# Reading substitutions in a minibinder against an Rrf2 family regulator

The target was a bacterial Rrf2 family transcriptional regulator.

Target sequence: MPVIFSRAGEYAIRGLIEMARHPEQKNWKIQDLAERTNAPAPYLAKTFQTLVRSQMLNSIKGRGGGFSFAVPSKNISLMDIVNIIDVPRLSRSCALGCPECDNSNECPIHEKWGPIRDMIIHTLSKPLDEFTH

Starting binder, 70 residues: GYIKLIEEIYKLAEELYKKAESGNLEANFALIEVAEFLIYLSENPEKLSEEDIIEDFKEMAKFVEKRLKN

Computed backbone of the complex, before any changes:
């Protein structure tokens, strides 16, 4: 059975896009993002903590606390987010052009899937800001 | 065979790529699922019969189609 991208990852991406859509608000509480995106708050909270550990987001405790971008949203791609959330599979795969795998002859599908891989990489490398309008 | 499957995956990816270029977020998520399918194939090349791979592709394609309707 193929592994399907997690719903938690989808909700996290939708939450980040909502944050990018509203640059006037820099600090976001999980409950507010969950309501805006129709996402379960536990999914967002878990994945956002992962994004904080990877330094894509900042977390601020206390009154007025929440989450904010640590890196400008124009410099964040869907590929960046997927690589953080789905690290053991996506970042290890030669199918998606891992830099260490580009020169390897050990991956039998690397050259056969080239055009498909290029389309996927190109699309997923676009910044979050392309999805805010 | 594999050649026909590669052609079908390419056609699906191309259709999704066109929709994603226009800003369709659901098409971007569908491309991630195609990427996961490619990873699945790369990790299990000798464990799957051609029939199993074709059936798994059809299942993925149905899931992609449902995503684009929402």
């Amino acid at each position: 059975m193929p592994v399907i991208f997690s719903r938690a990852g989808e909700y996290a991406i939708r939450g980040l896009i909502e944050m990018a859509r509203h640059p006037e608000q820099k600090n976001w509480k999980i409950q507010d993002l969950a309501e805006r995106t129709n996402a379960p708050a536990p999914y967002l909270a878990k994945t956002f903590q992962t994004l904080v550990r990877s330094q894509m987001l900042n977390s601020i405790k206390g009154r007025g606390g929440g989450f904010s971008f640590a890196v400008p949203s124009k410099n964040i791609s869907l590929m960046d987010i997927v690589n953080i959330i789905d690290v053991p599979r996506l970042s290890r795969s030669c199918a998606l052009g891992c830099p260490e795998c580009d020169n390897s002859n050990e991956c039998p599908i690397h050259e056969k899937w080239g055009p498909i891989r290029d389309m996927i990489i190109h699309t997923l490398s676009k910044p979050l800001d392309e999805f805010t309008h | 065979g594999y050649i026909k499957l590669i052609e079908e995956i390419y056609k699906l990816a191309e259709e999704l790529y066109k929709k994603a270029e226009s800003g369709n977020l659901e098409a971007n998520f569908a491309l991630i699922e195609v990427a996961e399918f490619l990873i699945y194939l790369s990790e299990n090349p000798e464990k799957l019969s051609e029939e199993d791979i074709i059936e798994d592709f059809k299942e993925m394609a149905k899931f992609v189609e449902k995503r684009l309707k929402n």

Every structure and binding outcome here was computed rather than measured.

## 1. Y17→F + S42→Q

With Y17→F + S42→Q, predicted engagement was comparable to the starting design, which remained the running best. Binder Y17 had lain against target M119 and H122; without its hydroxyl, the ring touched only M119. Q42, like the serine, only grazed target I109, and now S93 too, so its extra length apparently bought little.

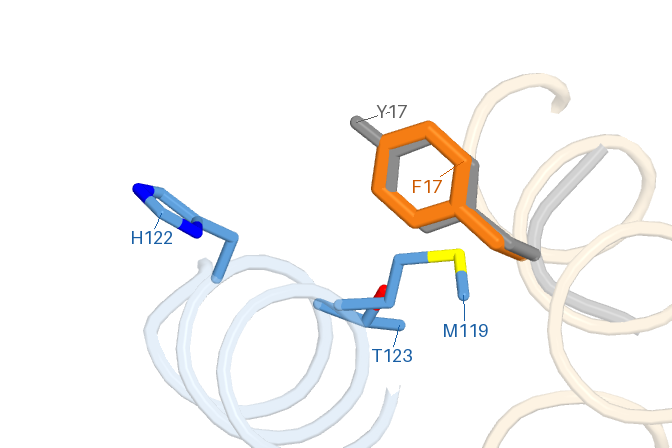
Y17→F near target M119, H122 and T123, with the old side chain gray, the new one orange and target residues blue. Each close-up shows one of several predicted models, with close polar atoms joined by dashes; the description keeps to bonds found in a majority of the models.

## 2. L25→K + L38→Y

L25→K + L38→Y appeared to impair predicted binding severely. Binder L25 had rested on target I17 and F131, and L38 on target W113 and I116, but the variant could not be placed reliably. A charge or a hydroxyl might be costly in these nonpolar patches, though neither could be blamed individually.

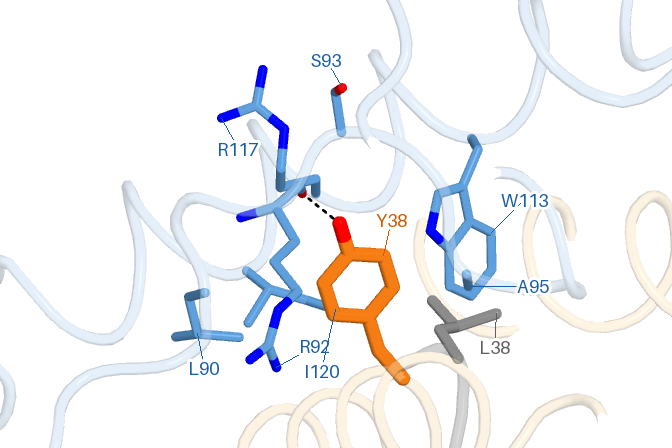
L38→Y with target S93, W113, R117 and I120.

## 3. L38→F + S42→M

The L38→F + S42→M variant was predicted to associate more readily and became the running best. Binder F38 kept the leucine's contacts with target W113 and I116 and added I109 and K112. M42 settled against target I109, H110 and W113, where serine had scarcely reached. Together, the larger nonpolar side chains probably covered this hydrophobic surface more fully.

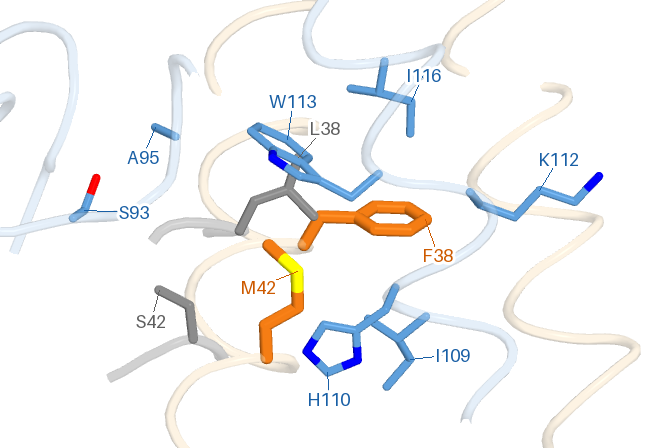
L38→F and S42→M with target I109, H110, K112, W113 and I116.

## 4. E36→Y

E36→Y weakened predicted binding and was dropped. In the running best, binder E36 hydrogen-bonded to the backbone of target I4 and F5. Tyrosine instead bonded to target D86 and touched V3, I4, F5, D86 and L90. My guess is that this broader packing could not replace a carboxylate's hold on the target's N-terminal loop.

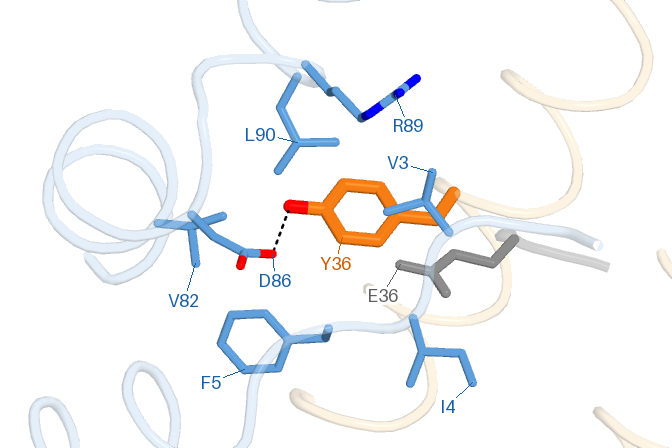
E36→Y with target V3, I4, F5, D86 and L90.

## 5. I6→Y + G23→Y

I6→Y + G23→Y was strongly affinity-reducing in the prediction. Binder I6 had met target I109 and K112, whereas Y6 kept only I109. In the binder's loop, Y23 leaned on target E130, which glycine had only brushed. Binder Y17 and E21 both lost hydrogen bonds to target H122. Either ring may have displaced the binder, and replacing a flexible glycine may have strained the loop.

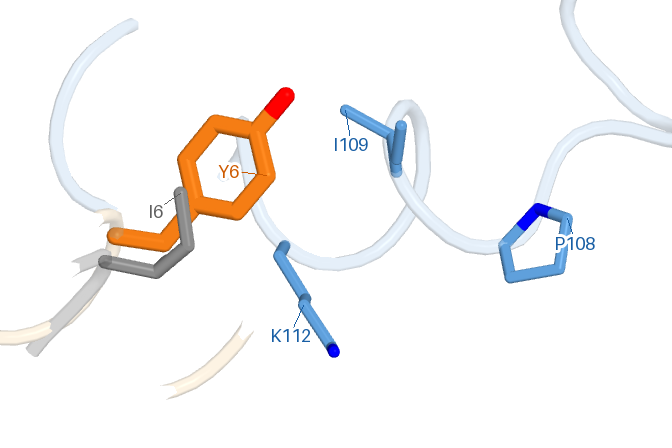
I6→Y with target P108, I109 and K112.

## 6. A13→L + E36→Q

Under A13→L + E36→Q, modelled engagement fell below the running best. Binder L13 added target M119 to alanine's contact with I116, while Q36 touched target I4 without glutamate's backbone hydrogen bonds. The binder shifted, and its Y10 left target P115 and M119. Losing those bonds again fitted a preference for glutamate, although the bulkier leucine could also have been responsible.

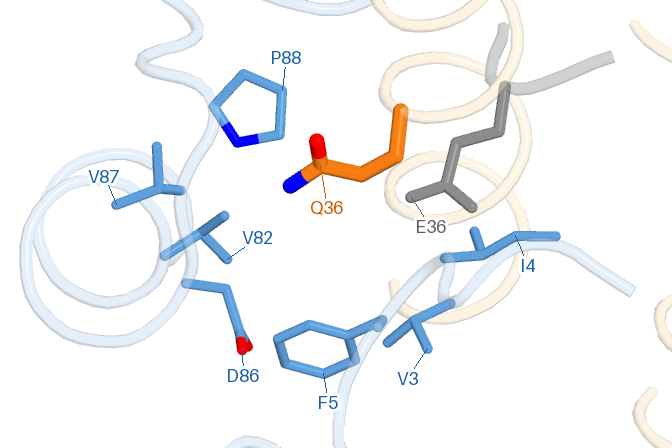
E36→Q with target V3, I4, F5 and D86.

## 7. E26→R + F29→L

E26→R + F29→L appeared to do great harm to computed binding. Binder E26 had formed a salt bridge with target R14; arginine, sharing that residue's charge, found no lasting partner. Binder F29 had spanned target F5, E10, I13 and R14, but leucine reached only F5 and E10. Both the charge reversal and the thinner packing were plausible causes.

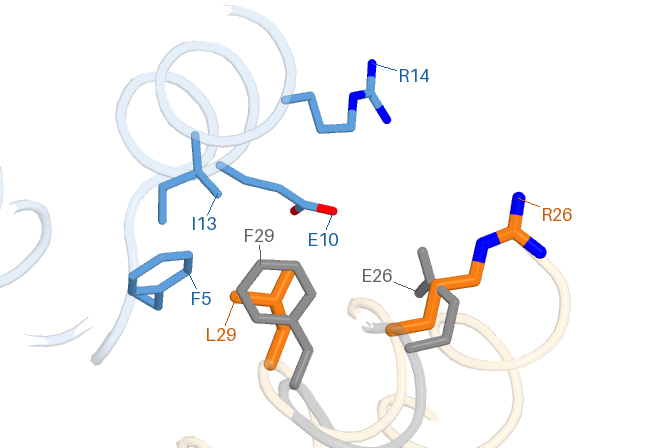
F29→L and E26→R with target F5, E10, I13 and R14.

## 8. Y10→F + L25→I

The Y10→F + L25→I variant was expected to bind more readily, and both substitutions were carried forward. Binder F10 retained target P115, I116 and M119, losing K112 in this model. I25 kept target I17 and F131 and added I13 and L78. Shedding a hydroxyl and moving a branch may have suited these nonpolar patches, but their contributions were not separated.

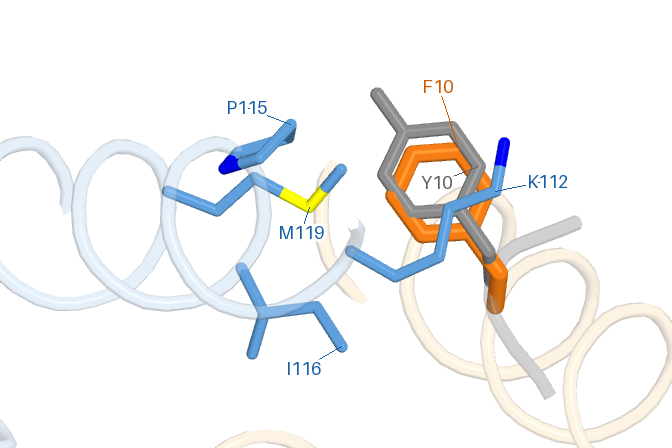
Y10→F with target K112, P115, I116 and M119.

## 9. F38→P

F38→P sharply weakened predicted binding. The binder's phenylalanine had covered target I109, K112, W113 and I116; proline retained only I109 and W113, and binder M42 also lost W113. Proline lacks the backbone NH that a helix needs, so I suspect it distorted the binder's second helix as well as removing a large ring.

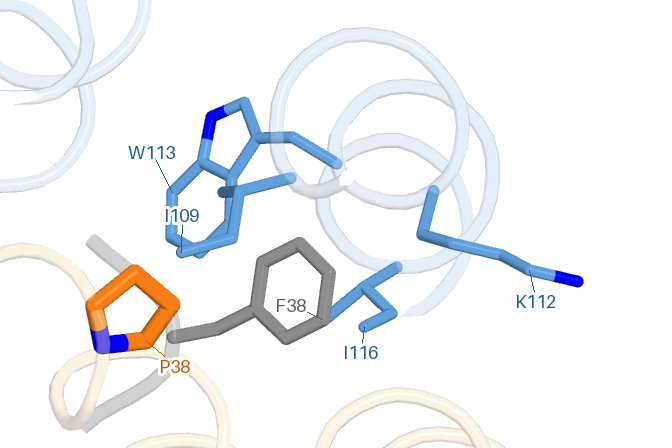
F38→P with target I109, K112, W113 and I116.

## 10. R67→K

R67→K was affinity-enhancing in the model and joined the running best. Binder R67, in the fourth helix, had paired with target E10 while sitting near the like-charged R14. Lysine made no persistent target contact, and binder F57 gained one with target I109. Reduced repulsion was possible, but a salt bridge disappeared too, so the contacts did not clearly explain the gain.

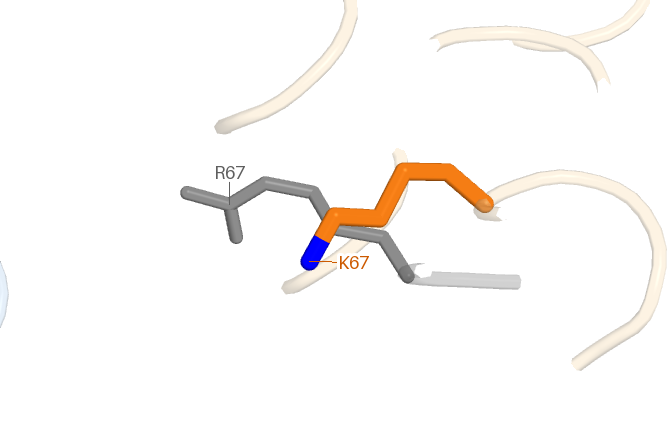
R67→K, with the old binder laid onto the new pose and no target residue close enough to draw.

## 11. I6→L + E51→K

With I6→L + E51→K, predicted engagement dropped far below the running best. Binder L6 kept isoleucine's contacts with target P108 and I109 but lost K112, as Y6 had. Binder loop position 51 had no stable target contact with either residue. That made position 6 the more direct suspect, although reversing a charge could have acted indirectly.

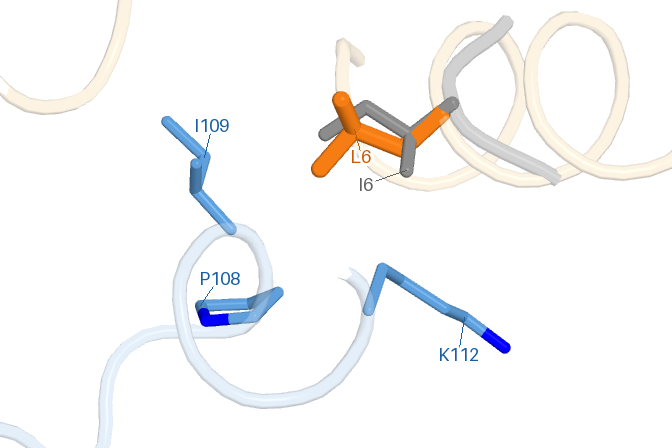
I6→L with target P108, I109 and K112.

## 12. N28→F

N28→F appeared to leave predicted binding about the same and was not kept. Binder N28 had hydrogen-bonded to target T123; phenylalanine instead nestled among target F5, L78, I120, T123 and L124. Meanwhile, binder I25 lost target L78 and binder Y17 lost T123. The new packing seemed merely to offset what was given up.

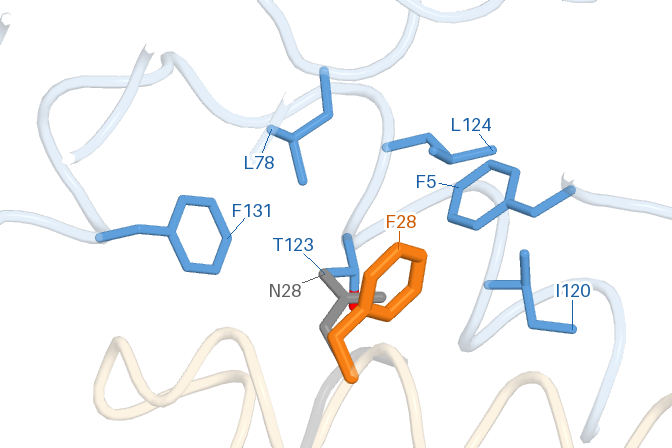
N28→F with target F5, L78, I120, T123 and L124.

## 13. F38→Y + L41→T

The F38→Y + L41→T variant was predicted to associate far less readily. Binder Y38 touched the same target residues as phenylalanine, and T41 still met target I109, although binder L48 no longer did. The contacts explained little. Both substitutions put hydroxyls on a nonpolar surface, where shedding water may have been costly. Tyrosine at 38 had now accompanied two large losses, but was never tested alone.

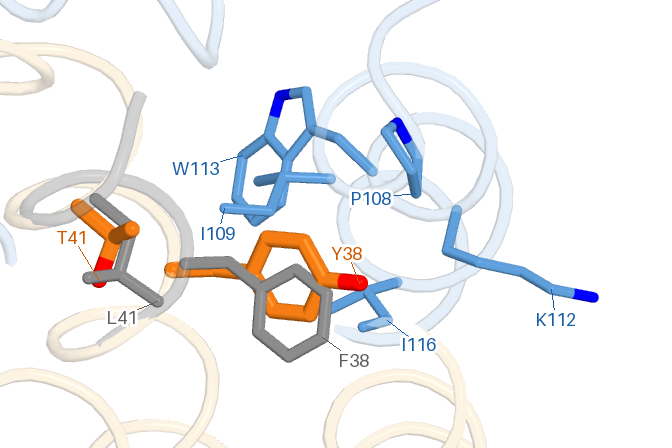
F38→Y and L41→T with target I109, K112, W113 and I116.

## 14. L5→I + N28→F

L5→I + N28→F left modelled binding roughly unchanged, and the running best stood. Neither residue at binder position 5 engaged the target consistently. F28 again traded the hydrogen bond to target T123 for the same hydrophobic pocket. Since N28→F alone had fared similarly, I would infer that L5→I was close to neutral.

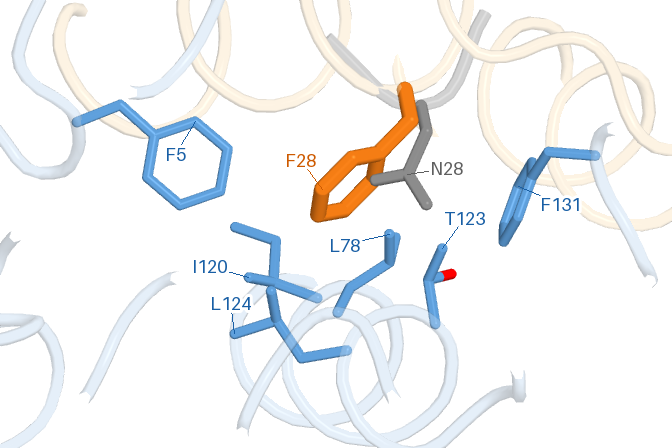
N28→F with target F5, L78, I120, T123 and L124.

## 15. L5→I + F29→M

L5→I + F29→M was computed to reduce affinity greatly. Binder I5 again stayed off the target. M29 held target F5, E10 and I13 but lost R14, and binder I25 slipped from target I13 and L78. Given the apparent neutrality of L5→I, methionine was the likely cause. Like leucine, it lacked the flat aromatic face that can lie against an arginine.

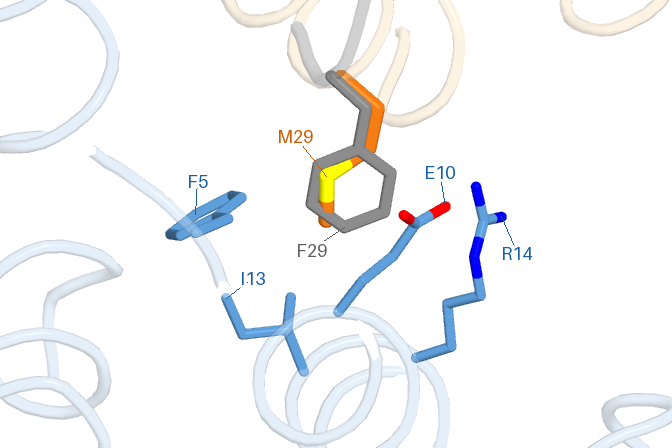
F29→M with target F5, E10, I13 and R14.

## 16. F10→Q + M42→L

F10→Q + M42→L cut predicted engagement steeply. In the running best, binder F10 covered target K112, P115, I116 and M119; glutamine offered only a hydrogen bond to K112. L42 preserved methionine's contacts with target I109, H110 and W113. Uncovering the hydrophobic patch at position 10 seemed the likelier cause, though it was not isolated.

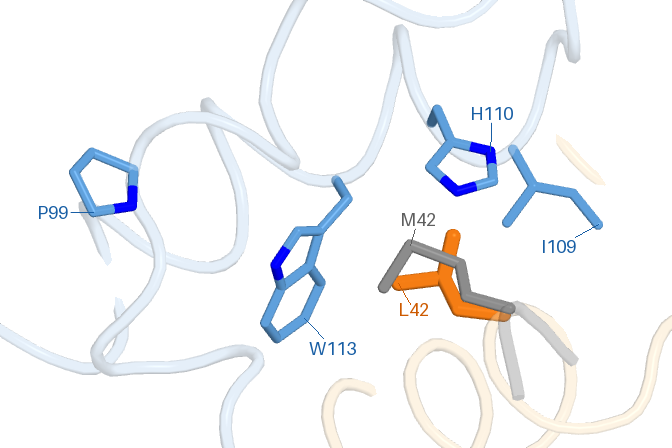
M42→L with target I109, H110 and W113.

## 17. I6→L + E21→K

I6→L + E21→K appeared to impair predicted binding heavily. Binder L6 again missed target K112, and binder E7 lost its salt bridge to that residue. K21 still touched target H122 but lacked glutamate's hydrogen bond. Every replacement of I6 had accompanied a large loss, suggesting that its shape mattered, although each came with a second substitution.

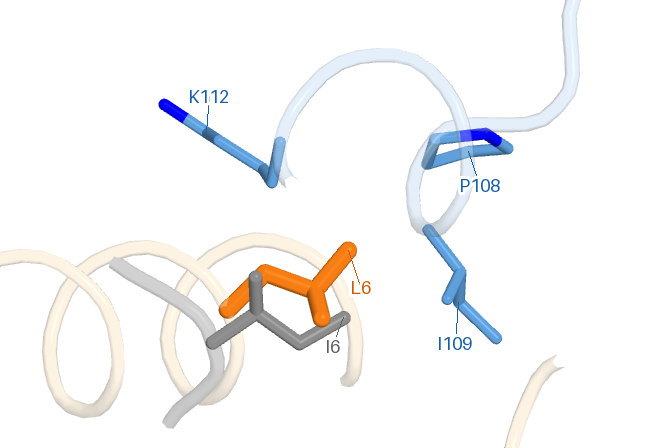
I6→L with target P108, I109 and K112.

## What the predictions favored

The best design came from variant 10 and carried Y10→F + L25→I + L38→F + S42→M + R67→K. Its modelled interface was confident, and its predicted binding far exceeded that of the starting design.

Final binder: GYIKLIEEIFKLAEELYKKAESGNIEANFALIEVAEFFIYLMENPEKLSEEDIIEDFKEMAKFVEKKLKN

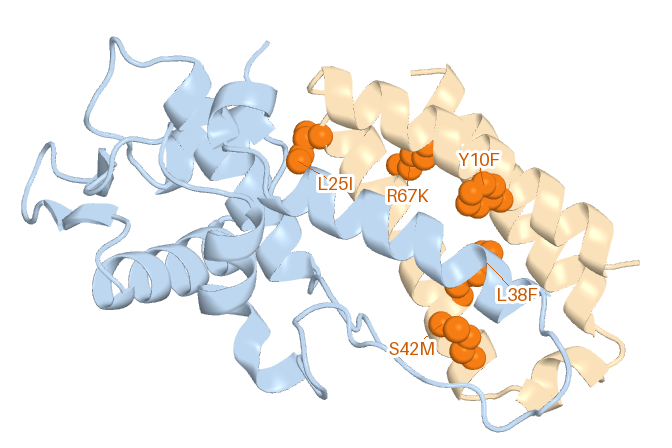
The whole final complex, with the target pale blue, the binder pale orange and side chains that differ from the start as orange spheres.

The predictions favored nonpolar coverage of two target regions. Binder I6, F10, F38, L41 and M42 covered the stretch from target P108 to M119, with aromatic rings at 10 and 38 and aliphatic side chains between and beside them. Binder I25 and F29 covered the patch around target F5, I13, R14, I17 and F131, which seemed to want a branched side chain at 25 and a ring at 29.

The favored polar contacts were binder E36 with the target's N-terminal backbone, E26 with target R14, E21 with target H122 and E7 with target K112. Binder position 28 accepted asparagine or phenylalanine, and lysine outperformed arginine at 67 for unclear reasons.

The predictions argued most directly against proline at 38 and tyrosine at 36. With less certainty, because the substitutions came in pairs, they discouraged replacing I6 or F29, reversing the interface glutamates' charges, and putting polar groups on the hydrophobic patches.